# Nanobody mutants against a bacterial nuclear transport factor 2 family protein

The site on this bacterial nuclear transport factor 2 family protein posed a problem of mixed chemistry. Hydrophobic side chains lay among amides and acids, so a binder had to cover nonpolar surface without stranding polar groups away from water.

Target sequence: MNVNQRTVSANEYKNVTEAATKYVEALRTGNVDMLSDVFHKDCVTYGTVNGELMGGASNPTADFIQNYGKSPEIIFHIDILDITPTTAVVRIVMEKDAVGSDCNDYLSFIKLDKRWAVISKIFHQFEK

Starting nanobody: QVQLVESGGGMVQPGGSLRLSCAASGFPIKGKIMSWVRRAPGKGPEWVSTIKPKEDTTSYADSVKGRFTISRDNAKNTLYLQMNSLKPEDTALYYCTAYFGFYFNPEDLKYAYWGQGTQVTVSS

Structure prediction before any mutation:
């Protein structure tokens, strides 16, 4: 057994980054259909709003776009916090969405059928 | 402090008109989902109308469609409800609400702030 072997290729880092970028692009352009390319149908999202837990097994990003519209001024940064051959945790630092929010999103990806899909999202909304 | 203050209620004859206002303070109404909800005597709350930030898209309860118009003036931080062709059934305490959640669900009112209400009475 050789413990000094690369377990995740540089191309897989690129693939995860591209998937996370597609999520931001869906928000930027208000394209609800792009979300199905990134989010697993069973994805859950949780965060806090005014100190109260918000979320569940719904698609709150689609609802956000449908209620608030596109977020063309988003500024973002993507960090891969951890990655394995089939899982990844990604932090997206995000500013200036459609409601003017600054948020950190934590996306848990799972790789299914050669595609990276978000299976959970936790968010923190910052006060302005 | 978040505040919603309704005004413009009063007594009117059937077929008349009223314009309700809701002055918001402590937050900009731009970018918020805003609604009107009414409570008739002896009844629970009834949703009347909603305006969403996306293109100021509006929706109405069937009982008021074609007669009521929701609008807002973001510069004055004020929500409006124009009520035409009023009926005795429209008699109620009318509340302005502002929804602070990330996604809108009318049944999930715990994320909404409410005003004190303004009374509308329609009688012959």

The binding verdicts came from scoring predicted interfaces, so neither structures nor outcomes were measured. Each mutant was made from, and compared with, the best design so far, called the reference. Numbering is sequential along each chain and follows no antibody scheme.

## G101V

Binder G101, in CDR3, hydrogen-bonded through its backbone to target Y68. With valine introduced, the predicted verdict for binding was essentially no change. V101 kept the bond and reached target V49 and M54, but that packing apparently added little.

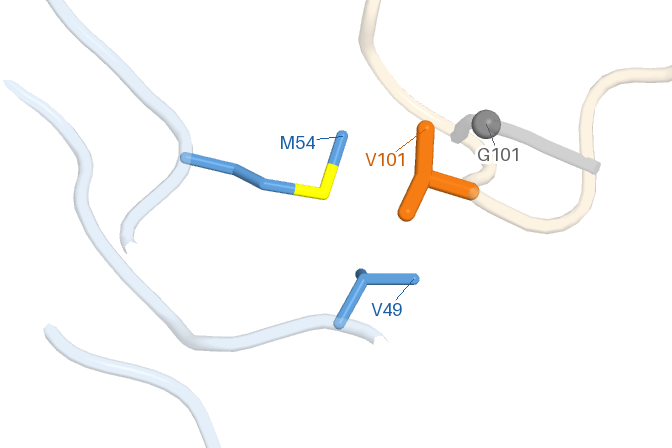
G101V beside target V49 and M54, with the old residue gray, the new one orange and target residues blue. These views use one predicted model apiece and draw its polar contacts as dashes; the description keeps to bonds found in a majority of the models.

## G101T

Threonine replaced the same glycine beside target Y68. Set against the reference, this mutant was about equal in computed binding. T101 touched target M54 and retained the backbone bond, which probably mattered more than either small side chain.

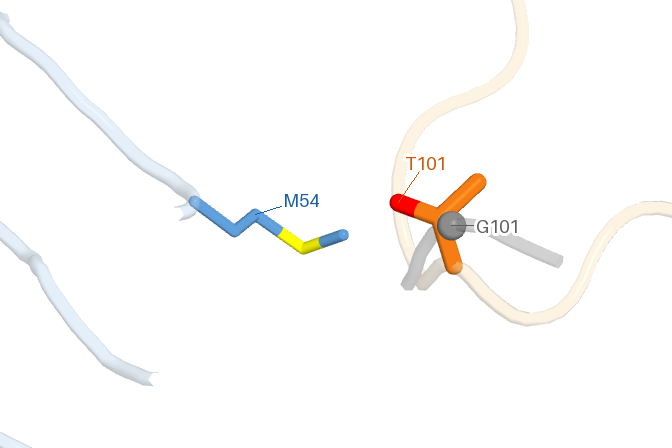
G101T beside target M54.

## I33S and P53W

Binder I33 (CDR1) lay against target N67 and Y68, and P53 (CDR2) against the same tyrosine. With I33S and P53W made together, binding was predicted to be poorer. The mutant could not be placed reliably. Lost hydrophobic contact or crowding by tryptophan could have been responsible.

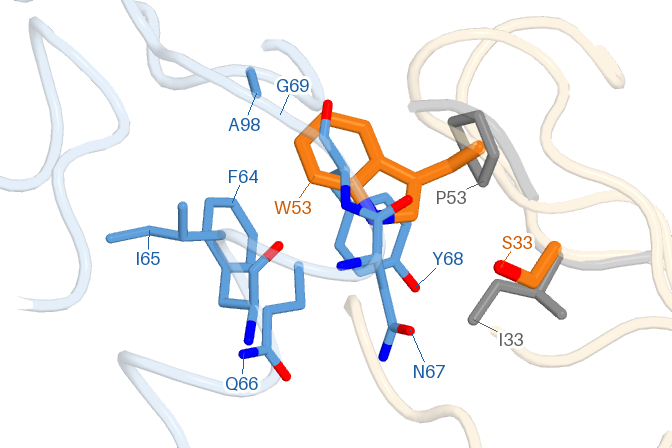
P53W and I33S, laid onto the earlier pose, near target F64 through G69 and A98.

## I33T

Only I33, the binder's neighbor of target N67 and Y68, changed here. With threonine introduced, the computed verdict was impairment. No dependable pose emerged. Threonine branches like isoleucine but is shorter and polar, suggesting that nonpolar bulk mattered.

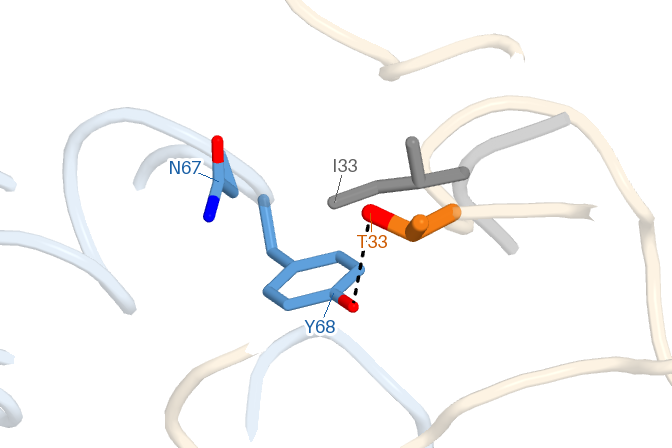
I33T beside target N67 and Y68.

## Y111V

Binder Y111 (CDR3) rested on target E52 and M54 and hydrogen-bonded to the backbone of L53. Compared with the reference, the valine mutant was indistinguishable in predicted binding. V111 made no lasting contact, so the tyrosine's interactions seemed dispensable.

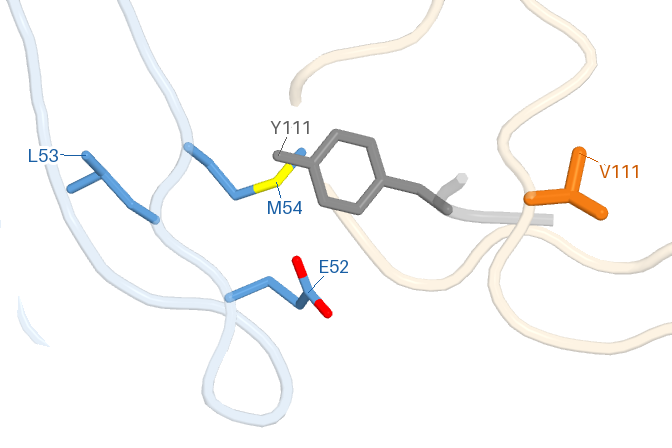
Y111V near target E52, L53 and M54.

## A112N

Binder A112 (CDR3) had no consistent contact with the target. With asparagine there, binding was expected to be better, and this mutant replaced the start as the reference.

N112 only grazed target V49 and N50. Elsewhere, binder F100 gained packing with target V99 and a backbone hydrogen bond to target Q125, while binder Y111 released target L53 and M54. The benefit may have come from CDR3 resettling.

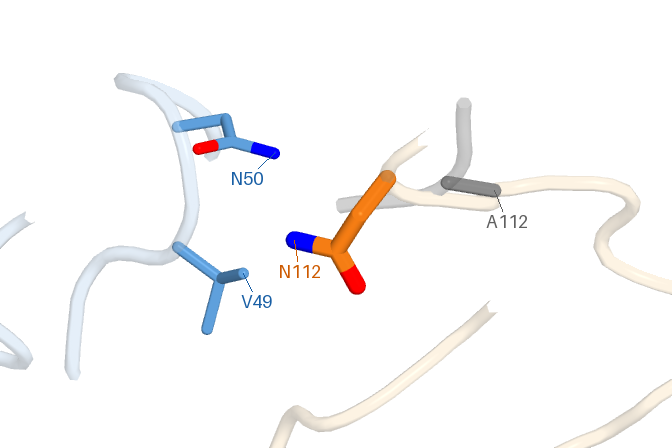
A112N near target V49 and N50, with the old binder laid onto the new pose.

## N112D

Binder N112, at the fringe of target V49 and N50, became aspartate. The predicted verdict was severe impairment, and the pose was uncertain. Since the two residues are similar in shape, the likely cause was the negative charge, perhaps through repulsion by target E52.

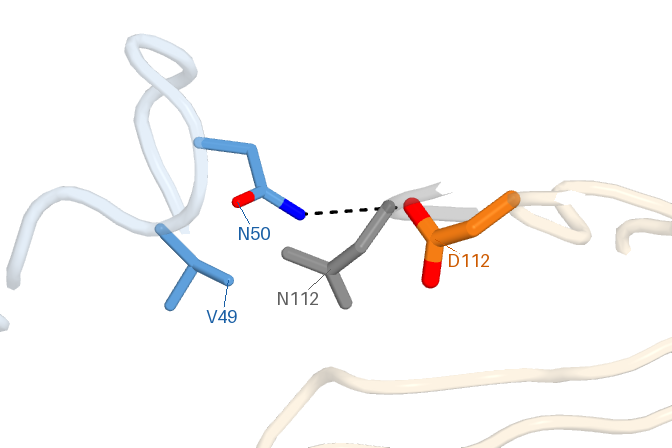
N112D near target V49 and N50.

## K54E and G101N

Binder K54 (CDR2) touched target Q66 and G69 and bonded backbone to backbone with N67; binder G101 bonded to target Y68. Against the reference, the mutant carrying K54E and G101N was far inferior in computed binding. It had no reliable pose. Charge reversal was a plausible cause, but neither mutation was tested alone.

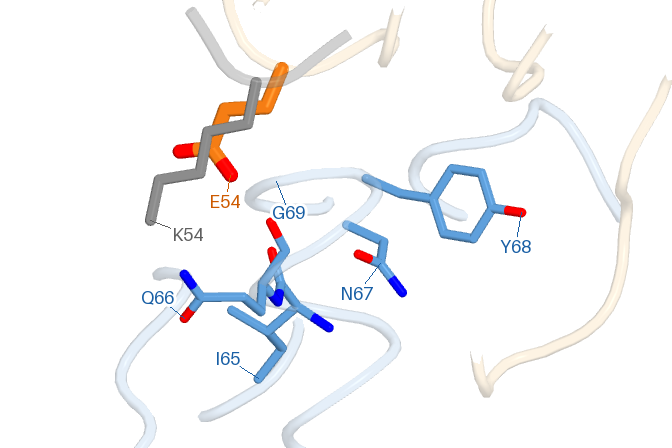
K54E beside target I65 through G69.

## G31Y

Binder G31 (CDR1) only skirted target Y68, A98 and V99. With tyrosine in its place, binding was predicted to be better, and G31Y joined A112N in the reference.

Y31 lay against target V99 and G100. The pose shifted, and binder F100 left target V99 and Q125 for V49, N50 and M54, while binder Y103 lost target M54. The ring probably filled space that glycine had left open, though the repacking may also have helped.

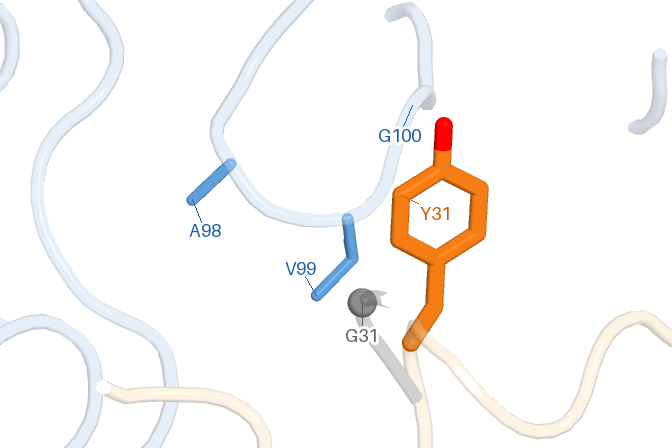
G31Y beside target A98, V99 and G100.

## K54M and Y99I

Binder K54 ran along target Q66 through G69, while binder Y99 (CDR3) brushed target Y68. With K54M and Y99I introduced, the modelled verdict was severe impairment.

M54 kept the backbone bond to target N67, and I99 remained marginal. Binder F102 took over target V49 and M54 from binder F100, and binder Y31 lost target G100. Y99 may have braced the loops, but the pair did not isolate its role.

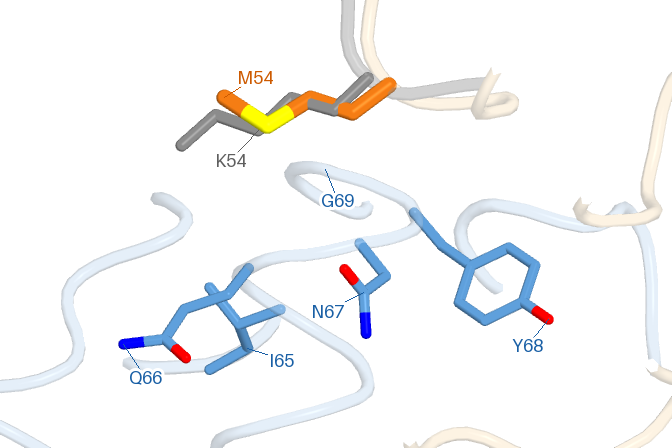
K54M beside target I65 through G69.

## F104R

Binder F104 (CDR3) made only glancing contact with target N67. Set against the reference, the arginine mutant was far inferior in predicted binding. R104 skimmed target G55, D63 and N67. Binder Y111 regained target L53 and M54, but binder F100 lost target V49, N50 and M54. The phenylalanine may therefore have supported the shape of CDR3.

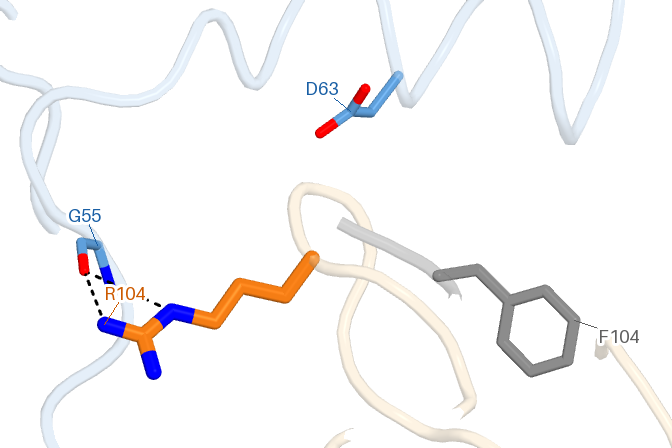
F104R near target G55 and D63, with the old binder laid onto the new pose.

## P53S

Binder P53 sat against target Y68. With serine substituted, binding was expected to be poorer. S53 still met Y68, but binder K52 stopped packing against target N67. Proline's rigidity probably helped to position CDR2, something tryptophan would also have lacked.

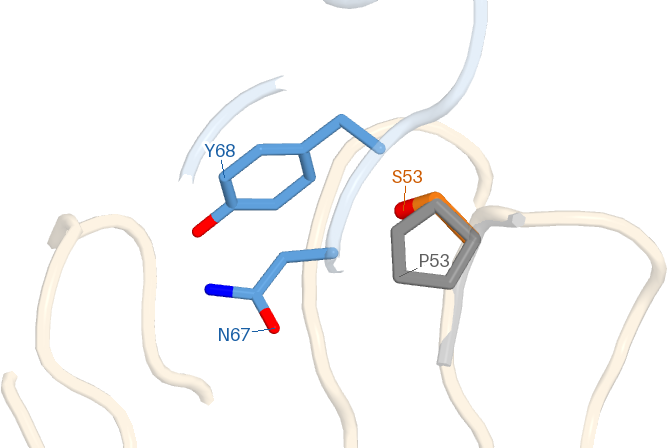
P53S beside target N67 and Y68.

## I33M

Methionine replaced binder I33 over target N67 and Y68. The computed verdict was severe impairment. M33 touched the same residues, binder K52 gained a bond to the backbone of target Q66, and binder F100 lost target M54. These changes hardly explained so large a drop, although with I33T the result suggested a need for isoleucine's particular shape.

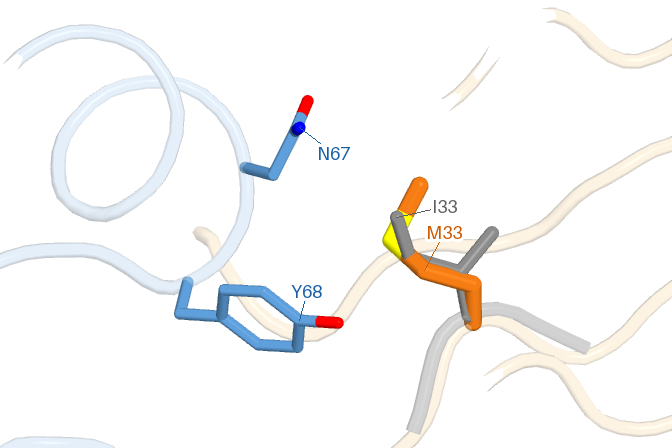
I33M beside target N67 and Y68.

## K54A

Binder K54 contacted target Q66, Y68 and G69 and shared a backbone bond with N67. Beside the reference, the alanine mutant was about equal in predicted binding and was not carried forward. A54 kept the bond and touched target N67 and Y68. The lysine side chain thus seemed unnecessary, casting more suspicion on Y99I in the earlier pair.

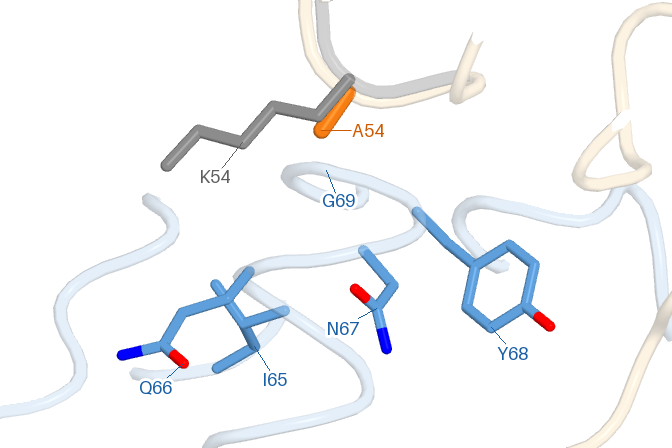
K54A beside target I65 through G69.

## F100Y and Y103K

In CDR3, F100 covered target V49, N50 and M54 and bonded through its backbone to target Y68. Binder Y103 touched target G55, P60 and D63 and hydrogen-bonded to S58. With F100Y and Y103K made, binding was predicted to be better, and both entered the reference.

Y100 kept the phenylalanine's contacts, K103 scarcely reached target D63, and binder F102 gained target M54. A hydroxyl may have suited this partly polar patch, or lysine may have been attracted to D63; neither could be credited alone.

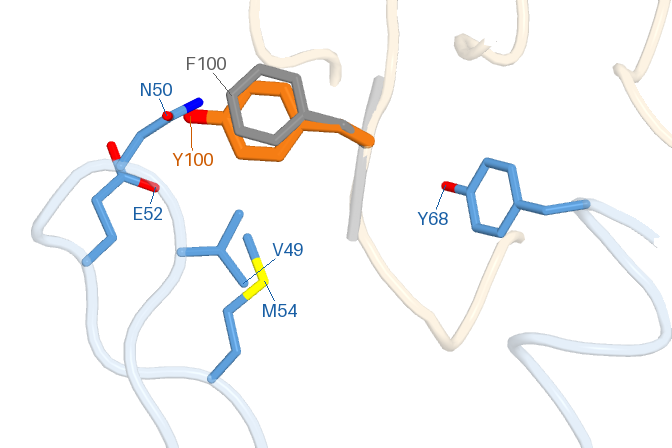
F100Y among target V49, N50, E52, M54 and Y68.

## Y100T and F104S

Binder Y100 spanned target V49, N50 and M54, while binder F104 grazed target N67. Against the reference, the mutant carrying Y100T and F104S was far inferior in modelled binding.

T100 hardly reached V49 and N50, S104 hydrogen-bonded to target D63, and binder Y31 lost target A98 and G100. New polar bonds apparently could not make up for the loss of one or both rings.

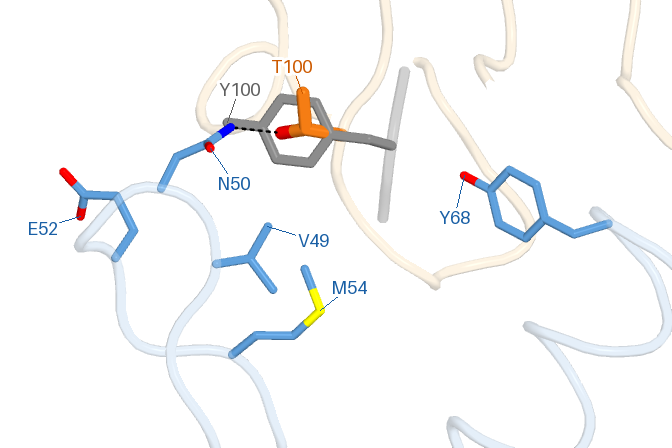
Y100T among target V49, N50, E52, M54 and Y68.

## G101F and F102L

Binder G101 bonded to target Y68, and binder F102 nestled among target M54, P60, F64 and F123. With G101F and F102L made, binding was expected to be poorer.

L102 kept its predecessor's contacts. F101 reached target V49, E52 and M54, while binder Y100 lost M54 and its backbone bond to target Y68. The new ring may have displaced Y100, though leucine may also have filled its space less well.

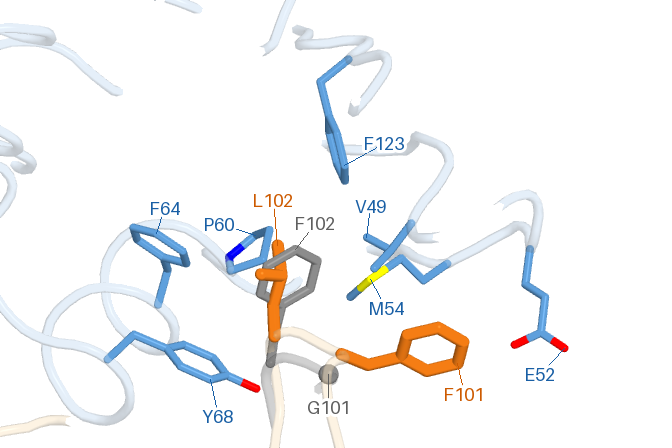
F102L and G101F among target V49, E52, M54, P60, F64, Y68 and F123.

## The final design

The best design carried G31Y, F100Y, Y103K and A112N. Its predicted binding was far better than the start's, and its interface was modelled with confidence.

Final sequence: QVQLVESGGGMVQPGGSLRLSCAASGFPIKYKIMSWVRRAPGKGPEWVSTIKPKEDTTSYADSVKGRFTISRDNAKNTLYLQMNSLKPEDTALYYCTAYYGFKFNPEDLKYNYWGQGTQVTVSS

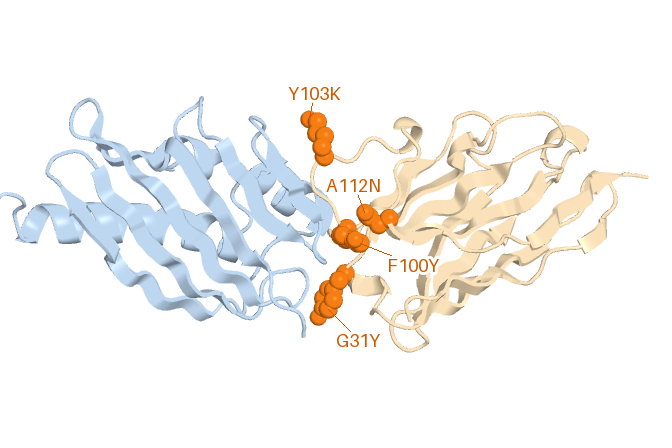
The final complex, with the target pale blue, the binder pale orange and side chains that differ from the start as orange spheres.

## What this target wanted from a binder

The predictions favored aromatic residues around a hydrogen-bonded center at target N67 and Y68. The binder engaged that center through the backbones of residues 54 and 100 to 102 and a hydrogen bond from K52, with branched, nonpolar I33 and rigid P53 packed alongside. Around it, binder Y31 covered target A98 to G100, binder Y100 covered target V49, N50 and M54, and binder F102 met target M54, P60, F64 and F123.

At the binder's periphery, the predictions preferred neutral asparagine at 112, supported keeping F104 and possibly Y99, and accepted K103 alongside Y100. G101V, G101T, K54A and Y111V were tolerated without gain. The changes to avoid were replacing I33 or P53, placing aspartate at 112 or arginine at 104 and, on the weaker evidence of paired mutations, removing the ring at 100 or adding one at 101.